# Reading the interface between a helical minibinder and the EF1B guanine nucleotide exchange domain

The surface this binder covered combined a loop carrying a tryptophan and a run of acidic residues, a neighbouring patch of beta strands, and a helical stretch rich in aspartate and glutamate. It belongs to the guanine nucleotide exchange domain of a eukaryotic translation elongation factor, the EF1B beta/delta subunit.

Target sequence: MAAVGKSSVLLDVKPWDDETDMVKPEEAVRSVEKEGLTWGASKLVPVGFGVNKLQIMITVVDELVSVDDLIEDCLCAEPVNEYVQSCDIASFNKI

Starting binder, 76 residues: SMLSATIEFLELFRLAFGAPLFKEYRRALRAVEENGGKATEEQERYIEGLRAFIMKTNRKLQRMLTELKKIRRALQ

Modelled complex:
């Protein structure tokens, strides 16, 4: 019996502008539920121009979740894209 | 490298252009809200067109940046 492959991924989530209440992007990304996806801890990091990014950790089951597809199809799509301009992989570690 | 410089420029470009467009979109939505939530036909068309432009343009930039970053990683 093979062990289940999992990865720890740090995501950089950026709002549209400096007027965005950062609670909104966090609530929006966390509202995405998928088998094999676990939302972890987050923090706000300044990126200039009065804008913060949300750094948020996820754990994914490798066989169930493609992080590139998660970003394109869910995190940067409707309805989440009302609050999220972009989402990028900051680090990716198999665990 | 030229690839890294291109990626950094596109990320800055996305931030610098996305915010003003989204603020305009948000301003248009607020104008409808202040009129009791009833958009005129003209307001509705403007809001939908602006939103569609913002989201389509942003999606293309996201895809381009994703592909460029994959290429950069492959060249390491």
């Amino acid at each position: 019996m093979a062990a289940v492959g999992k990865s720890s991924v740090l995501l950089d989530v950026k709002p549209w502008d400096d007027e965005t209440d950062m609670v909104k992007p966090e609530e929006a990304v966390r509202s995405v539920e998928k088998e094999g996806l676990t939302w972890g801890a987050s923090k706000l990091v300044p990126v200039g121009f009065g804008v913060n990014k949300l750094q948020i950790m996820i754990t994914v089951v490798d066989e169930l979740v493609s992080v590139d597809d998660l970003i394109e199809d869910c995190l940067c799509a409707e309805p989440v894209n009302e609050y999220v301009q972009s989402c990028d992989i900051a680090s990716f570690n198999k665990i | 490298s030229m690839l890294s410089a291109t990626i950094e420029f596109l990320e800055l470009f996305r931030l610098a252009f996305g915010a003003p467009l989204f603020k305009e979109y948000r301003r248009a939505l607020r104008a409808v809200e202040e009129n009791g939530g009833k958009a005129t036909e003209e307001q509705e068309r403007y809001i939908e067109g602006l939103r569609a432009f913002i989201m389509k343009t942003n999606r293309k930039l996201q895809r381009m940046l994703t592909e460029l970053k994959k290429i950069r990683r492959a060249l390491q």

All structures and binding changes here came from a model's predictions, and none was measured.

The binder met the target with two helices. In helix 1, Lys23 and Arg26 faced the target's acidic loop, Asp17 to Glu19. Binder Phe22, along with Ile54, Met55 and Asn58 from helix 2, surrounded target Trp16. Helix 2 also placed basic side chains against target Glu72, Glu78, Glu82 and Asp88. Each mutant was made from the running best, initially this starting design, and compared with it.

## 1. Leu12Gly

The Leu12Gly mutant brought no real gain or loss in predicted binding, and it was not carried forward. Binder Leu12, in helix 1, had rested against target Phe49, whereas glycine made no lasting contact. Since the whole side chain could go without a clear cost, this hydrophobic contact probably contributed little.

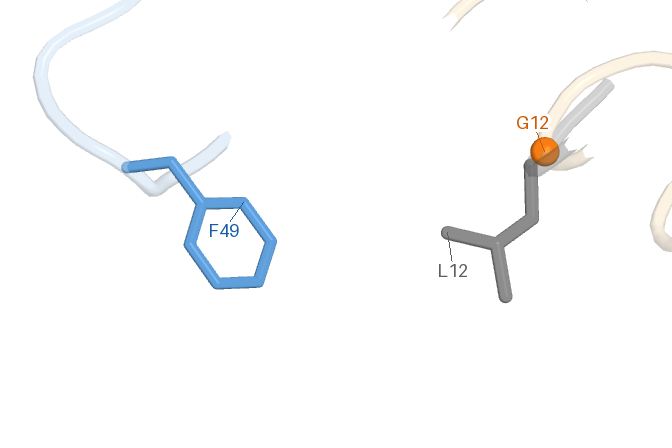
Leu12Gly beside target Phe49, with the old side chain in gray, the new residue in orange and the target's residues in blue. Here and below, any dashes link polar atoms that lie close in one sampled model; the discussion ignores those that don't recur across predictions.

## 2. Arg26Lys

Modelled next was Arg26Lys, which appeared to leave binding essentially unaffected, so arginine stayed. Binder Arg26 formed salt bridges from helix 1 to target Asp17 and Glu19, and lysine reproduced them. The acidic loop seemed to accept either long, positively charged side chain.

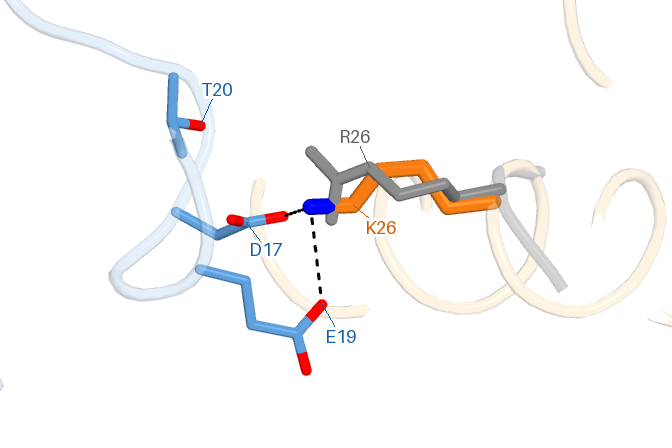
Arg26Lys with target Asp17, Glu19 and Thr20.

## 3. Tyr25Ala

Judged against the running best, the Tyr25Ala mutant's predicted hold on the target was far looser, and it was dropped. The tyrosine in binder helix 1 had hydrogen-bonded to target Glu82, while alanine had no stable partner.

Other contacts shifted too. Binder Arg26 lost its salt bridge to target Asp17, binder Arg51 lost its bridge to target Glu78, and binder Lys23 came away from target Glu19. New contacts from helix 2 to target Asp68, Ala77 and Glu82 did not compensate. The tyrosine may therefore have helped seat the whole binder, besides supplying its own hydrogen bond.

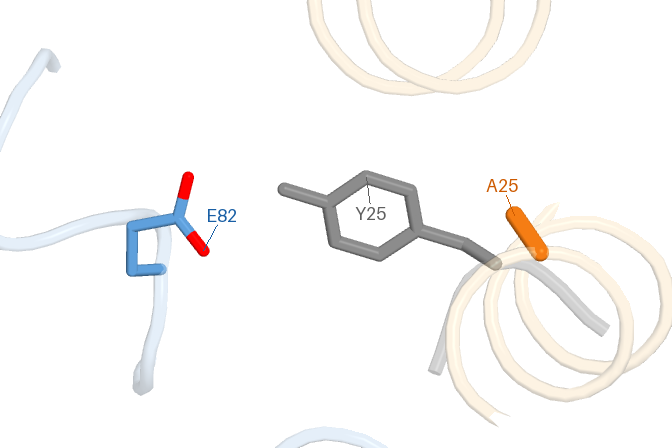
Tyr25Ala with target Glu82.

## 4. Lys70Asn

The binder with Lys70Asn was a comparable hit to the running best in the prediction, and lysine was retained. Both side chains, late in helix 2, only grazed target Asp68. Without a firm salt bridge there in this design, removing the charge presumably had little to disrupt.

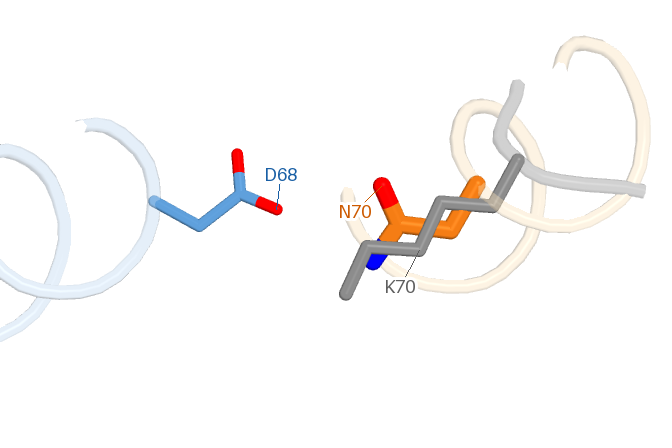
Lys70Asn with target Asp68.

## 5. Glu11Ser, Arg51Leu and Arg63Tyr

The mutant combining Glu11Ser, Arg51Leu and Arg63Tyr was predicted to perform worse than the running best and was set aside. Serine in helix 1 removed a negative charge that had sat close to target Asp88, which in principle eases repulsion. In helix 2, however, Arg51Leu gave up salt bridges to target Glu78 and Glu82, and Arg63Tyr gave up the bridge to target Glu72.

None of the new residues engaged the target consistently. The hydrogen bonds from binder Tyr25 to target Glu82 and from binder Gln62 to the backbone of target Cys87 also disappeared. Lost charge pairing is a plausible cause, although no substitution was tested separately.

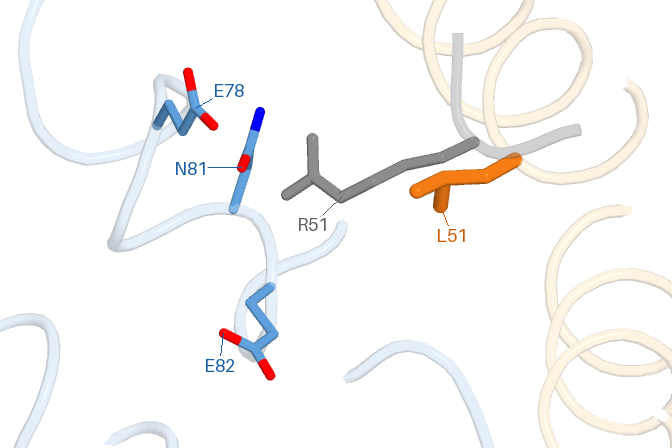
Arg51Leu with target Glu78, Asn81 and Glu82.

## 6. Lys23His

With Lys23His in place, the modelled binder underperformed the running best, so lysine stayed. Binder Lys23, in helix 1, had lain along target Asp17 and Glu19 and formed a salt bridge with Asp18 between them. Histidine merely brushed the loop. It is shorter and mostly uncharged at neutral pH, which likely made it a poor partner for these carboxylates.

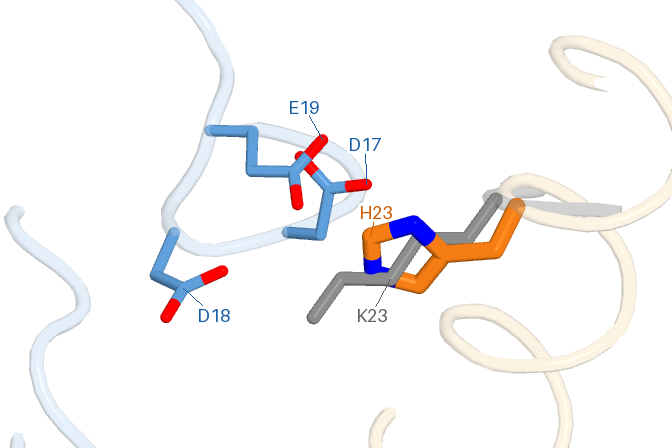
Lys23His with target Asp17, Asp18 and Glu19.

## 7. Leu29Lys, Ile54Leu and Gln62His

The mutant with Leu29Lys, Ile54Leu and Gln62His was a keeper: it was predicted to bind better and became the running best. In helix 1, Leu29 had hardly reached target Glu82, but lysine formed a salt bridge with it, and binder Tyr25 now settled against the same glutamate. In helix 2, Leu54 preserved the contact with target Trp16. Binder His62 lost glutamine's hydrogen bond to the backbone of target Cys87 and only skimmed that residue and target Ile71.

The new salt bridge is the most obvious explanation, since it added positive charge opposite an acidic helix. Still, the three substitutions came together and were carried forward together, so none can claim the credit alone.

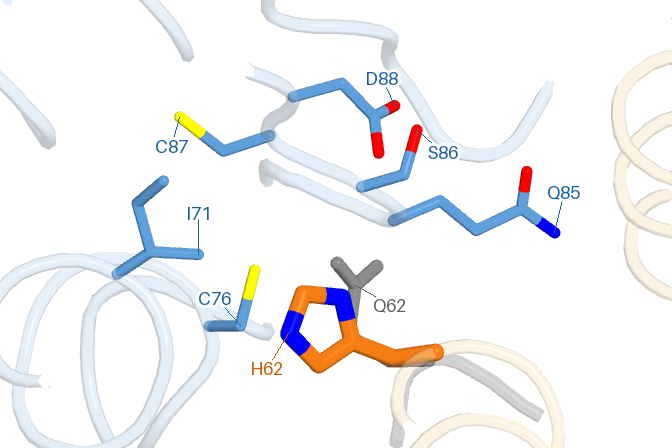
Gln62His with target Ile71, Cys76 and Gln85 through Asp88.

## 8. Glu34Asp

The substitution modelled here was Glu34Asp, and it appeared to make little difference to binding, so it was not adopted. Neither acid at this helix 1 position had a regular partner on the target, which probably explains why shortening the side chain went unnoticed.

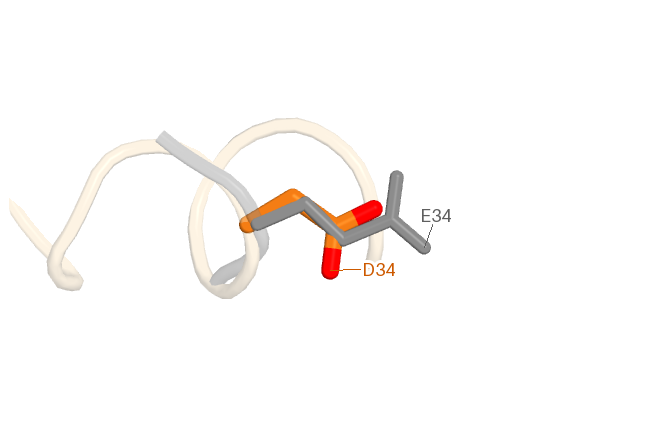
Glu34Asp, with no target residue near enough to be drawn.

## 9. Glu11Phe

Compared with the running best, the Glu11Phe mutant had a much looser predicted grip, and it was discarded. Binder Glu11 had sat near the like charge of target Asp88, while phenylalanine leaned against target Lys14. Elsewhere, binder His62 gained a hydrogen bond to target Glu72, but binder Arg14 lost its salt bridge to target Asp88 and binder Arg51 lost a hydrogen bond to target Asn81.

Trading a repulsion for a packing contact looks attractive on paper, but a bulky ring may have unsettled this polar patch. The contacts do not fully explain the size of the drop.

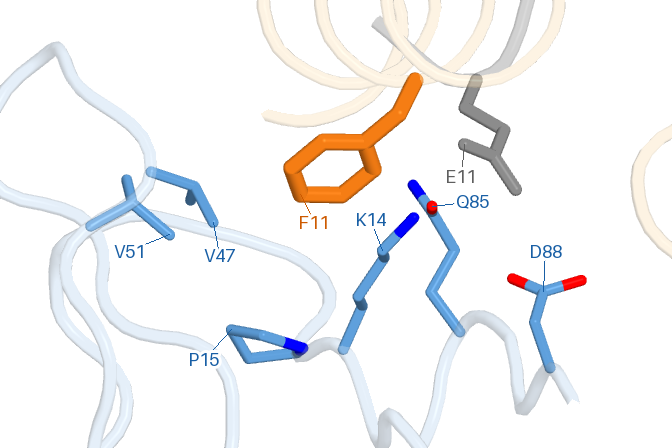
Glu11Phe with target Lys14, Pro15, Val47, Val51, Gln85 and Asp88.

## 10. Leu12Met, Leu15Pro and Arg26Ile

The binder with Leu12Met, Leu15Pro and Arg26Ile was computed to be a far weaker hit and went no further. In the running best, these helix 1 positions had contacted target Phe49, Val51 and the Asp17/Glu19 pair, respectively. The mutant could not be placed reliably on the target, so its new contacts are unknown.

Proline lacks the backbone NH needed for helical hydrogen bonding and may have distorted helix 1, while isoleucine cannot form arginine's salt bridges. Either could have contributed.

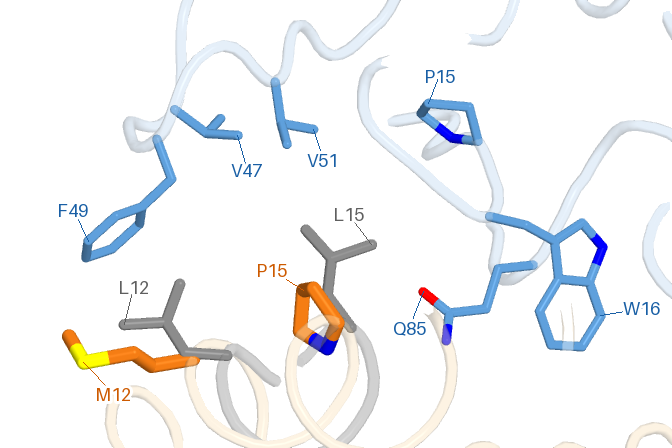
Leu15Pro and Leu12Met with target Pro15, Trp16, Val47, Phe49, Val51 and Gln85.

## 11. Arg26Lys, Arg51Phe and Arg59Tyr

Against the target, the mutant carrying Arg26Lys, Arg51Phe and Arg59Tyr performed worse in the prediction, leaving the running best unchanged. Binder Lys26 again kept the salt bridges to target Asp17 and Glu19. In helix 2, Arg51 had paired with target Glu78 and Glu82 and hydrogen-bonded to target Asn81, but phenylalanine made only glancing contact with them. Binder Arg59 had no steady partner in the running best, and tyrosine scarcely reached target Glu72.

Arg26Lys had been neutral alone, so suspicion falls on helix 2, especially position 51, where a nonpolar ring now faced carboxylates. That fits mutant 5, though neither mutant isolated the position.

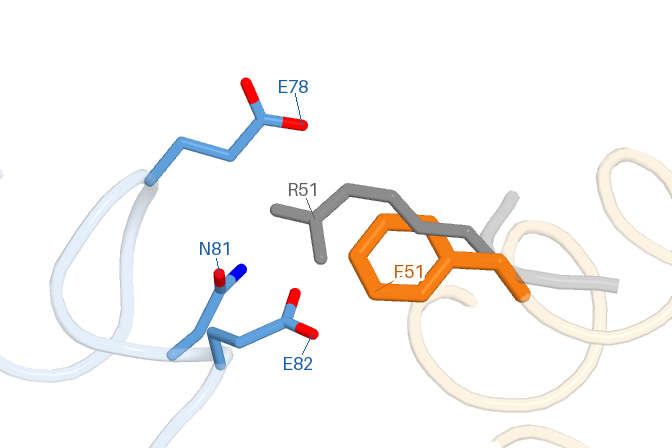
Arg51Phe with target Glu78, Asn81 and Glu82.

## 12. Leu12Phe

With Leu12Phe in place, the binder roughly matched the running best in predicted binding, and leucine stayed. Phenylalanine lay against target Phe49 just as leucine had. Taken with the glycine result, this suggests that the interface was largely indifferent to side-chain size at binder position 12.

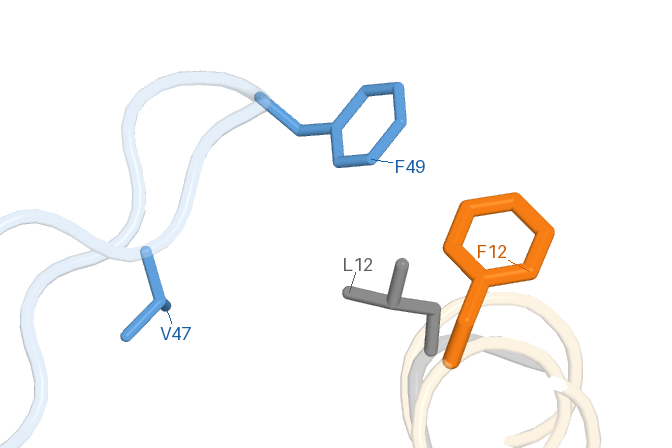
Leu12Phe with target Val47 and Phe49.

## 13. Arg14Gln

The Arg14Gln mutant was one to keep, with better predicted binding, and it became the running best. Binder Arg14, in helix 1, had formed a salt bridge with target Asp88 and touched target Ser86, but it also sat near the positive charge of target Lys14. Glutamine shed these interactions while retaining the backbone hydrogen bond and packing with target Gln85.

Binder Glu11 now formed a salt bridge with target Lys14, binder Asn58 gained a hydrogen bond to target Gln85, and binder His62 settled against target Ser86. Relief of repulsion may have allowed this better arrangement. Even on a mostly acidic surface, a salt bridge can apparently cost more than it gives when a like charge is close.

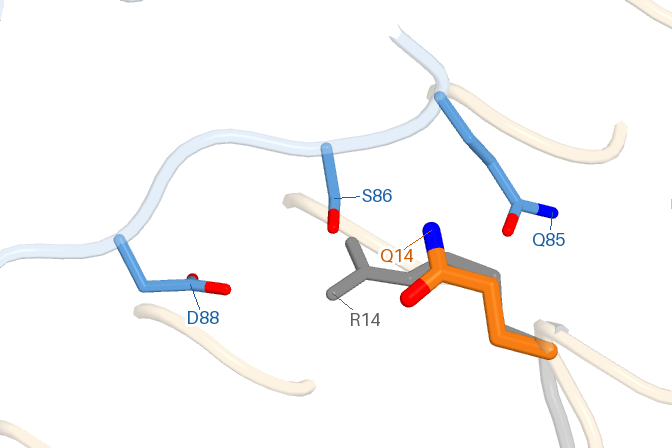
Arg14Gln with target Gln85, Ser86 and Asp88.

## 14. Leu15Phe, Arg26Met and Leu54Phe

Modelled together, Leu15Phe, Arg26Met and Leu54Phe appeared to impair binding and were not kept. In helix 1, Phe15 retained leucine's contact with target Val51 and also reached target Trp16 and Asp17. In helix 2, Phe54 stayed against target Trp16. Binder Met26, however, lost the salt bridges to target Asp17 and Glu19 with nothing in their place.

Binder Phe22 also traded target Glu82 for Asp17, and binder Asn58 lost its recently gained hydrogen bond to target Gln85. The missing charge, crowding around the tryptophan, or both may have outweighed the extra packing.

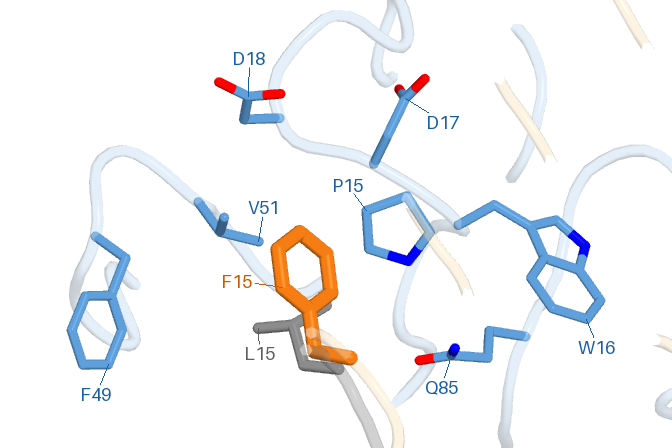
Leu15Phe with target Pro15 through Asp18, Phe49, Val51 and Gln85.

## 15. Glu11Ser, Arg26Glu and Asn58Leu

Judged against the running best, the mutant with Glu11Ser, Arg26Glu and Asn58Leu had a far looser computed hold and was dropped. No dependable bound arrangement emerged, so any explanation rests on the old contacts.

Serine could not keep binder Glu11's salt bridge to target Lys14. Glutamate at binder position 26 would face the like charges of target Asp17 and Glu19. In helix 2, leucine could not reproduce the side-chain hydrogen bonding of Asn58 to target Gln85. All three were plausible liabilities, and their shares are unknown.

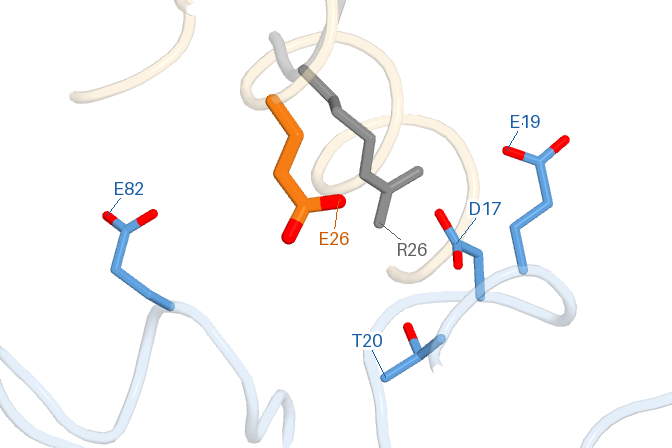
Arg26Glu, with the mutant laid onto the earlier design's pose, beside target Asp17, Glu19, Thr20 and Glu82.

## 16. Gln14His

The binder with Gln14His was predicted to be a weaker hit than the running best, so glutamine stayed. Histidine kept the same backbone hydrogen bond and packing with target Gln85, although further along helix 1, Phe22 lost contact with target Glu82. The rigid ring may have fitted less comfortably than a flexible amide, but the local contacts do not explain the result.

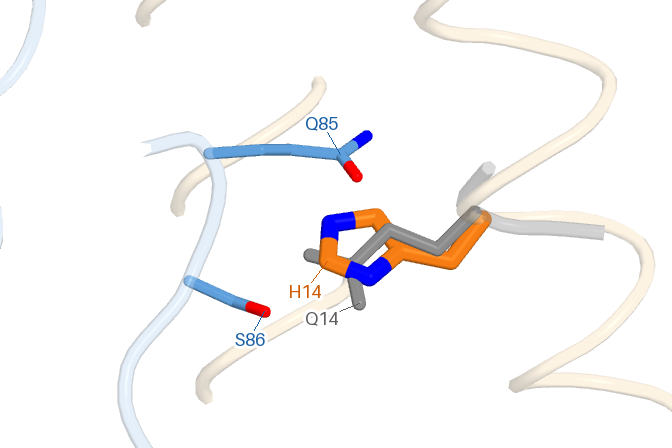
Gln14His with target Gln85 and Ser86.

## 17. Met55Arg, Asn58Glu and Arg59His

The mutant combining Met55Arg, Asn58Glu and Arg59His was predicted to perform far worse than the running best and was rejected. Its position on the target was too uncertain to read new contacts.

In helix 2, Met55 had rested on target Trp16 and Asn81, Asn58 had touched target Trp16 and hydrogen-bonded to target Gln85, and Arg59 had by then paired with target Glu72. Burying charges beside the tryptophan was probably costly, and histidine would likely weaken the salt bridge, but these effects could not be separated.

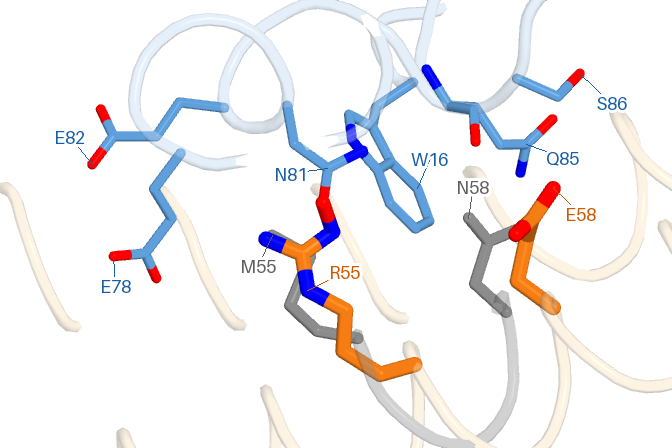
Met55Arg and Asn58Glu with target Trp16, Glu78, Asn81, Glu82, Gln85 and Ser86.

## The overall best design and what the target wants

The overall best was mutant 13, which carried Arg14Gln, Leu29Lys, Ile54Leu and Gln62His. It was predicted to bind far better than the start, with a confidently modelled interface.

Final sequence: SMLSATIEFLELFQLAFGAPLFKEYRRAKRAVEENGGKATEEQERYIEGLRAFLMKTNRKLHRMLTELKKIRRALQ

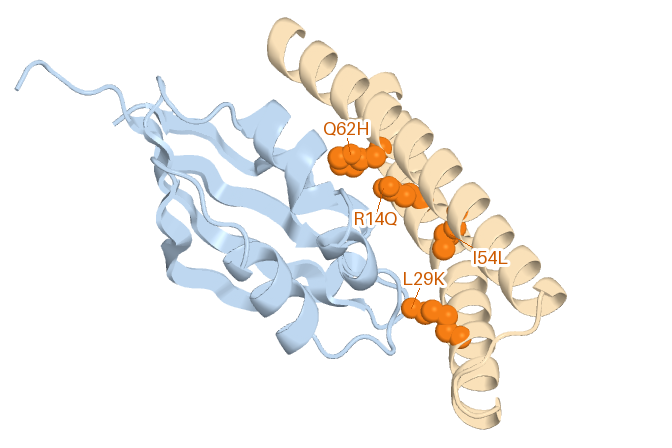
The whole final complex, with the target in pale blue, the binder in pale orange and the side chains that differ from the start as orange spheres.

The predictions favored long, positive side chains opposite the target's acids. That meant lysine at binder position 23 and arginine or lysine at 26 for the target's Asp17 to Glu19 loop. On evidence from combined substitutions, it also meant binder Lys29 and Arg51 around target Glu82, where binder Tyr25 was especially costly to remove. Near target Lys14 the preference changed: glutamine at binder position 14 beat both arginine and histidine, and binder Glu11 supplied the opposite charge.

Around target Trp16, the favored design kept hydrophobic Phe22, Leu54 and Met55, with Asn58 hydrogen-bonding to target Gln85, though none of these was tested alone. Binder positions 12, 34 and 70 tolerated the single substitutions tried. The predictions argued against removing or reversing the positive charges facing the acidic loop and against phenylalanine at binder position 11. Less directly, they also disfavored proline within helix 1, nonpolar residues at binder position 51, and new charges beside the target's tryptophan.